# Designing a minibinder for a Loktanella cupin

The target is a cupin type-2 domain-containing protein from Loktanella.

Target sequence: MDFLTQAVATVANADHAPLEAFDDPRHGTVQWRTLFSGDRTQTSSLTLGVAEFGPAGTLHSHRHSPCEFYFCLSGQGIVTIDGIDHDLRPGVALYIPADAEHCVVAGEDGLRFLYGFPQDRFSDVDYRFSAEADPVLQAAVAI

Starting minibinder: QPFEEMTKSEKTRALIREAVRKFQKLDAEARANGGDWTPEIFAADRQVKRGLIAKLRAVRAER

The two are predicted to dock like this:
Amino acid sequence: MDFLTQAVATVANADHAPLEAFDDPRHGTVQWRTLFSGDRTQTSSLTLGVAEFGPAGTLHSHRHSPCEFYFCLSGQGIVTIDGIDHDLRPGVALYIPADAEHCVVAGEDGLRFLYGFPQDRFSDVDYRFSAEADPVLQAAVAI
Amino acid sequence: QPFEEMTKSEKTRALIREAVRKFQKLDAEARANGGDWTPEIFAADRQVKRGLIAKLRAVRAER
Repeated sequence: MDFLTQAVATVANADHAPLEAFDDPRHGTVQWRTLFSGDRTQTSSLTLGVAEFGPAGTLHSHRHSPCEFYFCLSGQGIVTIDGIDHDLRPGVALYIPADAEHCVVAGEDGLRFLYGFPQDRFSDVDYRFSAEADPVLQAAVAI
Repeated sequence: QPFEEMTKSEKTRALIREAVRKFQKLDAEARANGGDWTPEIFAADRQVKRGLIAKLRAVRAER
């Protein structure tokens, strides 16, 4: 039995979670805070993070095999999923199907949303950015 | 619908959509160049962001 498969009740506060960013500016300007991920918390079966974008902030086009959800907390922006633009504003949820290409551009007030995967940990998600010539097995820190 | 007839909210979304297309074009140019960004692509990326911010501020300032 994997130690991390025995999940426990867990509380996380985004205000206390460290702010993280890509090391590679080609991926975008987004930053995030990790709330649940089995390699950092005693949780399994789902991940949860908070994505944070400044004005005109970006997450460049990419895809990954697990499906994903977003839920907007503040600000506004557009999430493009398989070429179709969706408005993201407080209270809006988006479901991103498996392998759907998507990107994010924030408006003038920035954008903040919850995101998550049906995976034990973010590190199980292999991000493949559309600008890159070959799939990247070692994506930067998974969002 | 002509841009000038749009509400501020509609104008904002239209400007962000325009920026999305510009970022996607830069991504395609980078992929065609083997995935590396040239100094020109980095500069173009910054210009798209700065242009979007300026346009969005102009819409907010409208009467």

Every structure and outcome here is computed rather than measured, with each mutation judged by how a model rates the predicted interface.

## The far end of helix 1

What does D27→Y do in the binder's first helix? Predicted affinity is far lower. Tyrosine keeps aspartate's contacts with the target's H60 and A131, but binder residues F23 and D45 let go of H60, and R31 loses its backbone hydrogen bond to A131. The ring may crowd its neighbours.

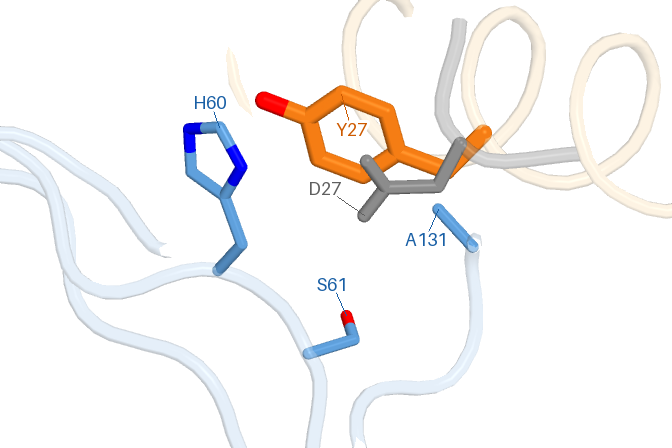
D27→Y beside the target's H60, S61 and A131, with the old side chain gray, the new one orange and target residues blue. In every panel, a dashed line is a polar contact in that particular model; the text counts only contacts that most of the models share.

And D27→E? This is a better predicted binder, and it becomes the working design. Glutamate still hydrogen-bonds to the target's H60 and now also bonds to the side chain and backbone of S61. An extra carbon plausibly supplies reach without a ring's bulk.

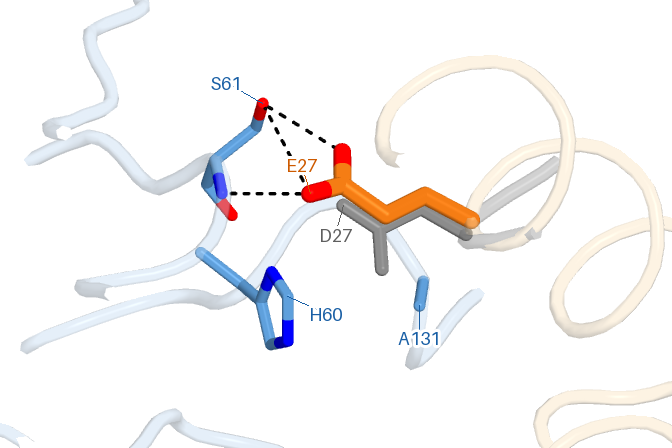
D27→E with the target's H60, S61 and A131.

## Helix 2

How does L56→Y fare? Computed binding goes down, so leucine stays. Both side chains rest against the target's G107 and E108, and tyrosine adds contact with its A56 and a hydrogen bond to the A106 backbone. Meanwhile, the binder's K49 shifts from target A56 to T58. These contacts do not explain the decline.

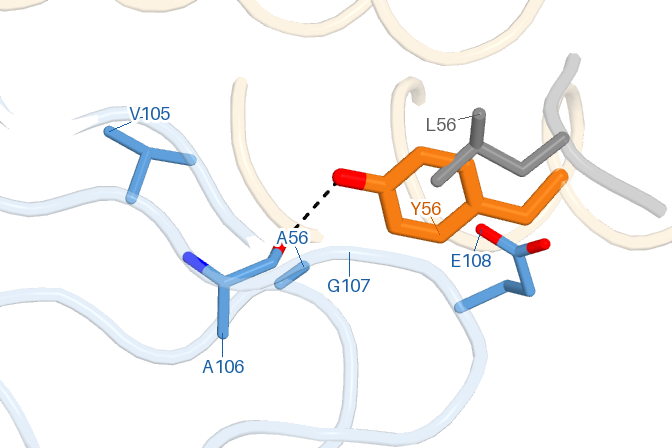
L56→Y with the target's A56 and V105 through E108.

Does Q47→R matter? It is predicted to be harmless but no help, and is not kept. Neither side chain holds a lasting contact with the target.

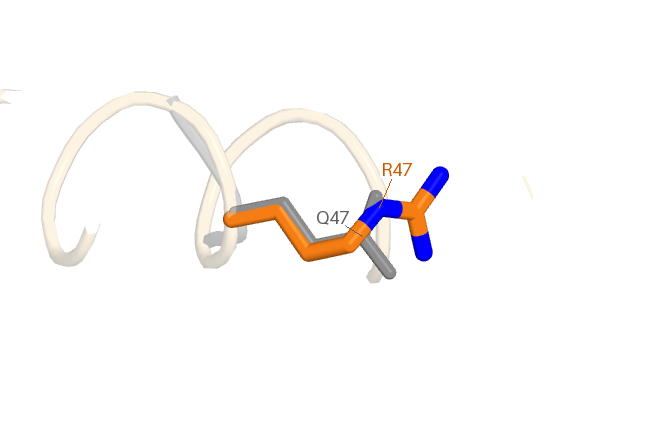
Q47→R, with no target residue close enough to draw.

## The helices along the target's strands

What happens when R17→E joins K49→I and I53→V? The predicted effect is strongly negative, and the model cannot place the binder confidently. R17 lay against the target's I78 and D85, while K49 and I53 met its A56. An acid near D85 could be repelled, but the three mutations cannot be separated.

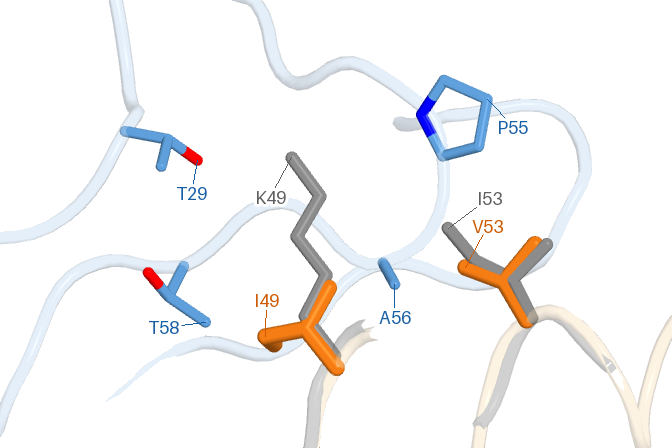
K49→I and I53→V laid onto the earlier pose, with the target's T29, P55, A56 and T58.

What about T12→A in helix 1? Predicted affinity is about the same, and threonine stays. It only grazes the target's Q76, and alanine makes no steady contact, so there seems little to lose.

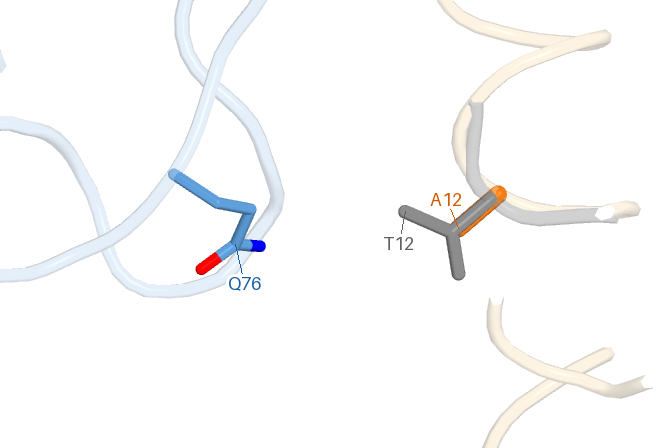
T12→A near the target's Q76.

How do R21→Y, I53→Y and L56→E work together? They make a much poorer predicted binder. Y21 gives up arginine's salt bridge to the target's D85, and Y53 moves from target A56 to P55 and E108. E56 gains a hydrogen bond to the E108 backbone but puts one acid beside another. The lost bridge and the like charges are both plausible costs.

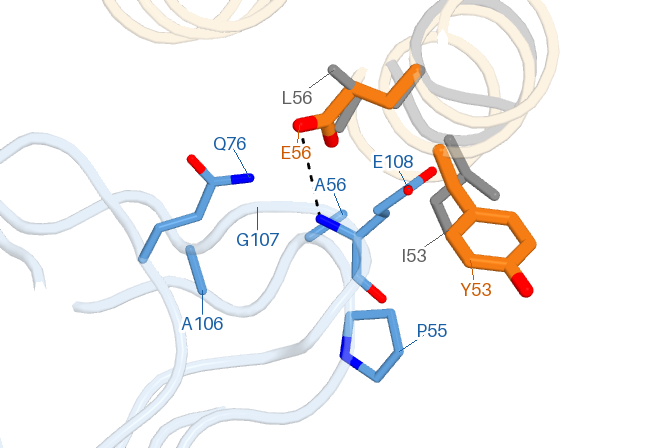
L56→E and I53→Y with the target's P55, A56, Q76 and A106 through E108.

What comes of I16→V, Q24→K and F42→Y? Computed binding goes down sharply, leaving no reliable pose. Previously, I16 sat against the target's I78 and V105, F42 covered P25 and R26, and Q24 only brushed S61, T80 and C103. Disturbed packing could be responsible, though this step singles out no mutation.

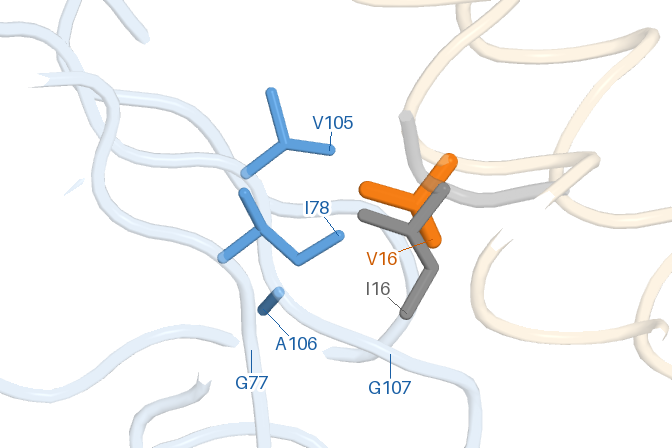
I16→V with the target's G77, I78 and V105 through G107.

And the combination R13→A, E27→V and I53→F? It is predicted to be very harmful, again with no dependable binding arrangement. Alanine cannot replace R13's salt bridge to the target's D87, valine cannot make E27's hydrogen bonds to H60 and S61, and phenylalanine adds bulk where I53 met target A56. Any of these could contribute.

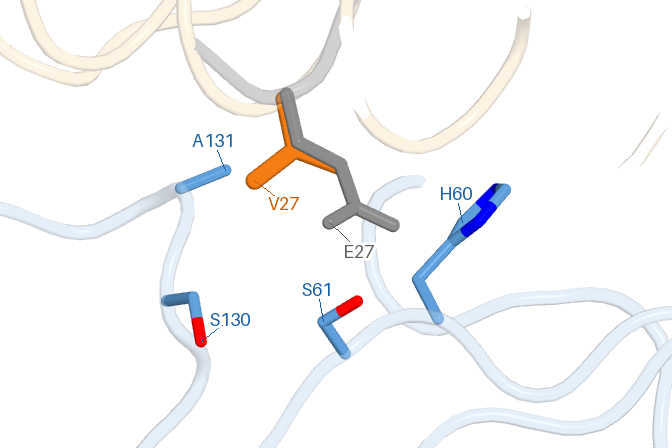
E27→V laid onto the earlier pose, with the target's H60, S61, S130 and A131.

What do I16→T, K49→R and L56→Y do together? Predicted affinity is higher, and all three enter the working design. T16 preserves isoleucine's packing on the target's I78 and V105, while R49 leaves target A56 for T29 and T58. Y56 adds contact with A56 and a hydrogen bond to the A106 backbone, as it did when tried alone. Its new partners may let those contacts pay off, but the gain belongs to the set.

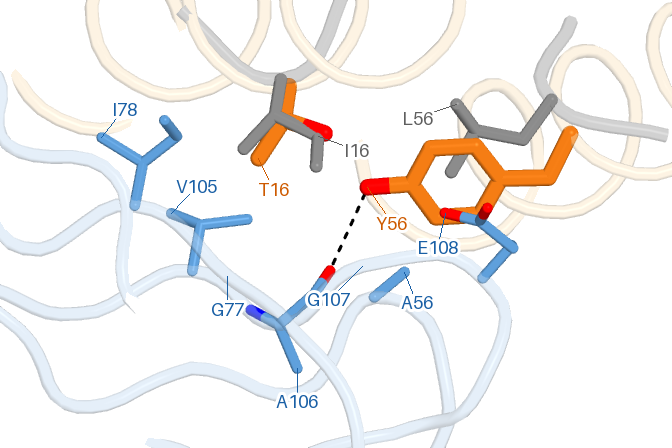
I16→T and L56→Y with the target's A56, G77, I78 and V105 through E108.

## Around the target's H60 and S61

Where do R21→Q, D45→K and R49→Q lead? The predicted effect is strongly negative. Q21 loses the salt bridge to the target's D85, and the binder's R17 loses its bridge to D87. K45 keeps a hydrogen bond to target H60 and adds one to the P25 backbone, while Q49 trades T29 and T58 for target A56, bonding to its backbone. The new bonds may not make up for the lost charge pairs.

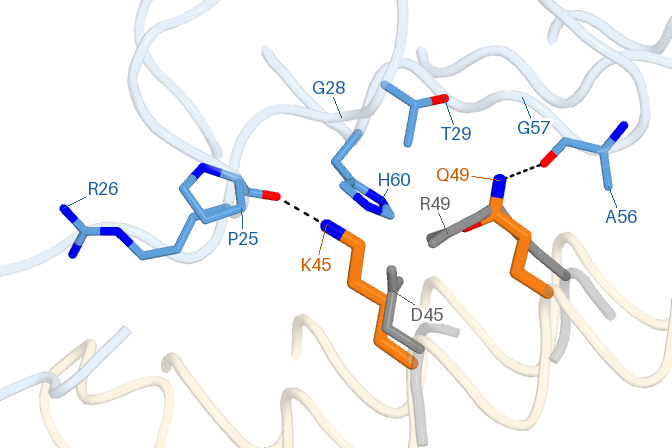
R49→Q and D45→K with the target's P25, R26, G28, T29, A56, G57 and H60.

What does reversing a charge with E27→R do? It yields a poorer predicted binder. Arginine hydrogen-bonds to the target's H60 but abandons S61. As with tyrosine here, the binder's D45 loses its bond to H60, suggesting that large side chains unsettle this corner.

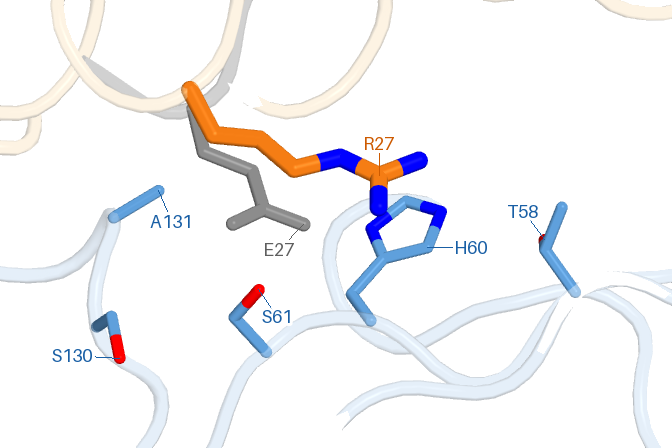
E27→R with the target's T58, H60, S61, S130 and A131.

How about Q24→T in helix 1? Computed binding is essentially unchanged, and glutamine stays. Both residues merely skim the target's S61 and C103. The binder's R31 loses its backbone bond to A131 here too, so that bond appears dispensable.

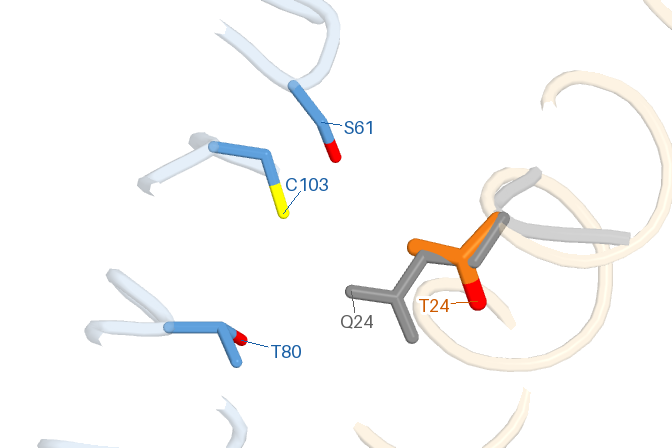
Q24→T with the target's S61, T80 and C103.

What if the change is E27→M? The predicted effect is neutral, and glutamate is retained. Methionine loses the hydrogen bonds to the target's S61 but still lies against H60 and A131, and the binder's D45 keeps its bond to H60. A slender, flexible fit may therefore matter as much as charge.

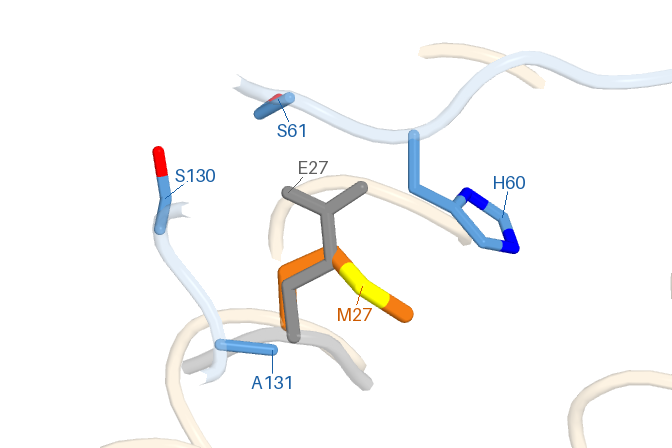
E27→M with the target's H60, S61, S130 and A131.

## The target's V105 to E108 stretch

How do F23→M, E27→Q and Y56→R fare? Predicted affinity is far lower, and the binder's placement becomes uncertain. The step removes the F23 ring from the target's T58 and V105, the E27 charge from beside S61, and the Y56 ring from target A56, G107 and E108. Since methionine is tolerated at 27, the lost rings are the likelier suspects.

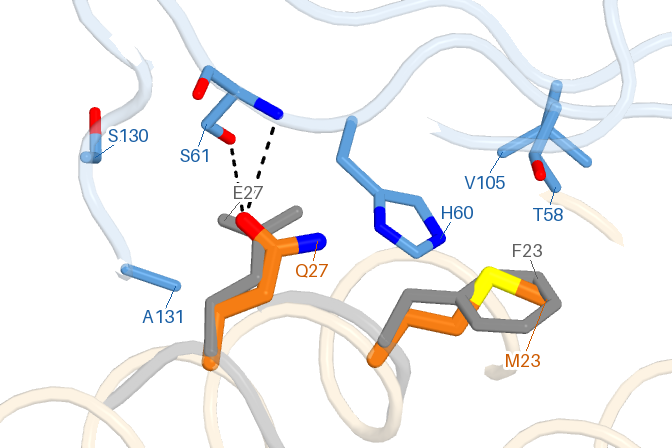
E27→Q and F23→M with the target's T58, H60, S61, V105, S130 and A131.

What does the reversion Y56→L do? Computed binding goes down, so tyrosine stays. Leucine still touches the target's G107 and E108 but loses the contact with its A56 and the hydrogen bond to A106. Tyrosine is thus predicted to help alongside T16 and R49, although it hurts alongside I16 and K49.

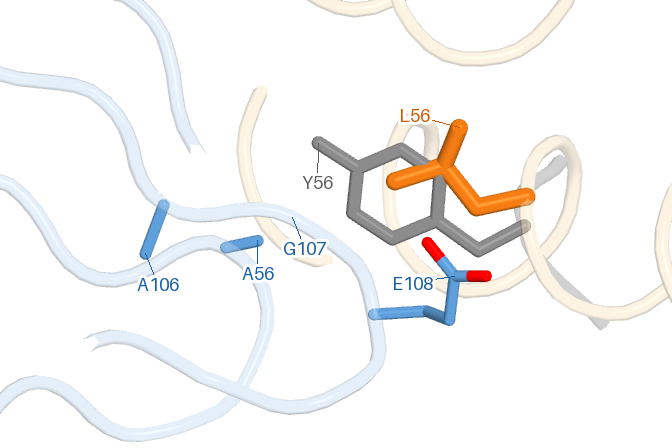
Y56→L with the target's A56, A106, G107 and E108.

## What this target wants

The best design carries I16→T, D27→E, K49→R and L56→Y. It is a better predicted binder than the start, with a confidently modelled interface.

Final sequence: QPFEEMTKSEKTRALTREAVRKFQKLEAEARANGGDWTPEIFAADRQVRRGLIAKYRAVRAER

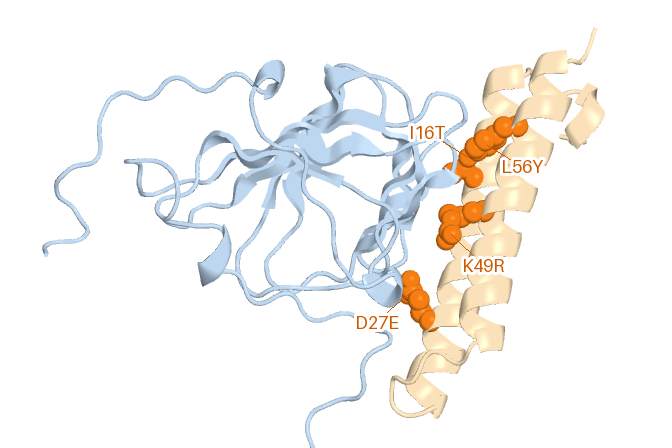
The final complex, with the target pale blue, the binder pale orange and side chains that differ from the start as orange spheres.

On helix 1, the predictions favor arginines at 13, 17 and 21 facing the target's acidic D85 and D87, with T16, V20 and F23 covering its I78, V105 and T58. Replacing those arginines or F23 looks risky, though each was changed only in combination. Position 27 suits a flexible, medium-length side chain such as glutamate or methionine. Avoid tyrosine and arginine there.

In the loop and helix 2, the favored design sets W37 and F42 against the target's P25–R26 region, D45 at its H60, L52 and I53 on its A56, and R60 opposite its D109. Binder positions 12, 24 and 47 tolerate the substitutions tried. At 56, the predictions favor a tyrosine bonding to the target's A106 backbone, provided T16 and R49 come with it.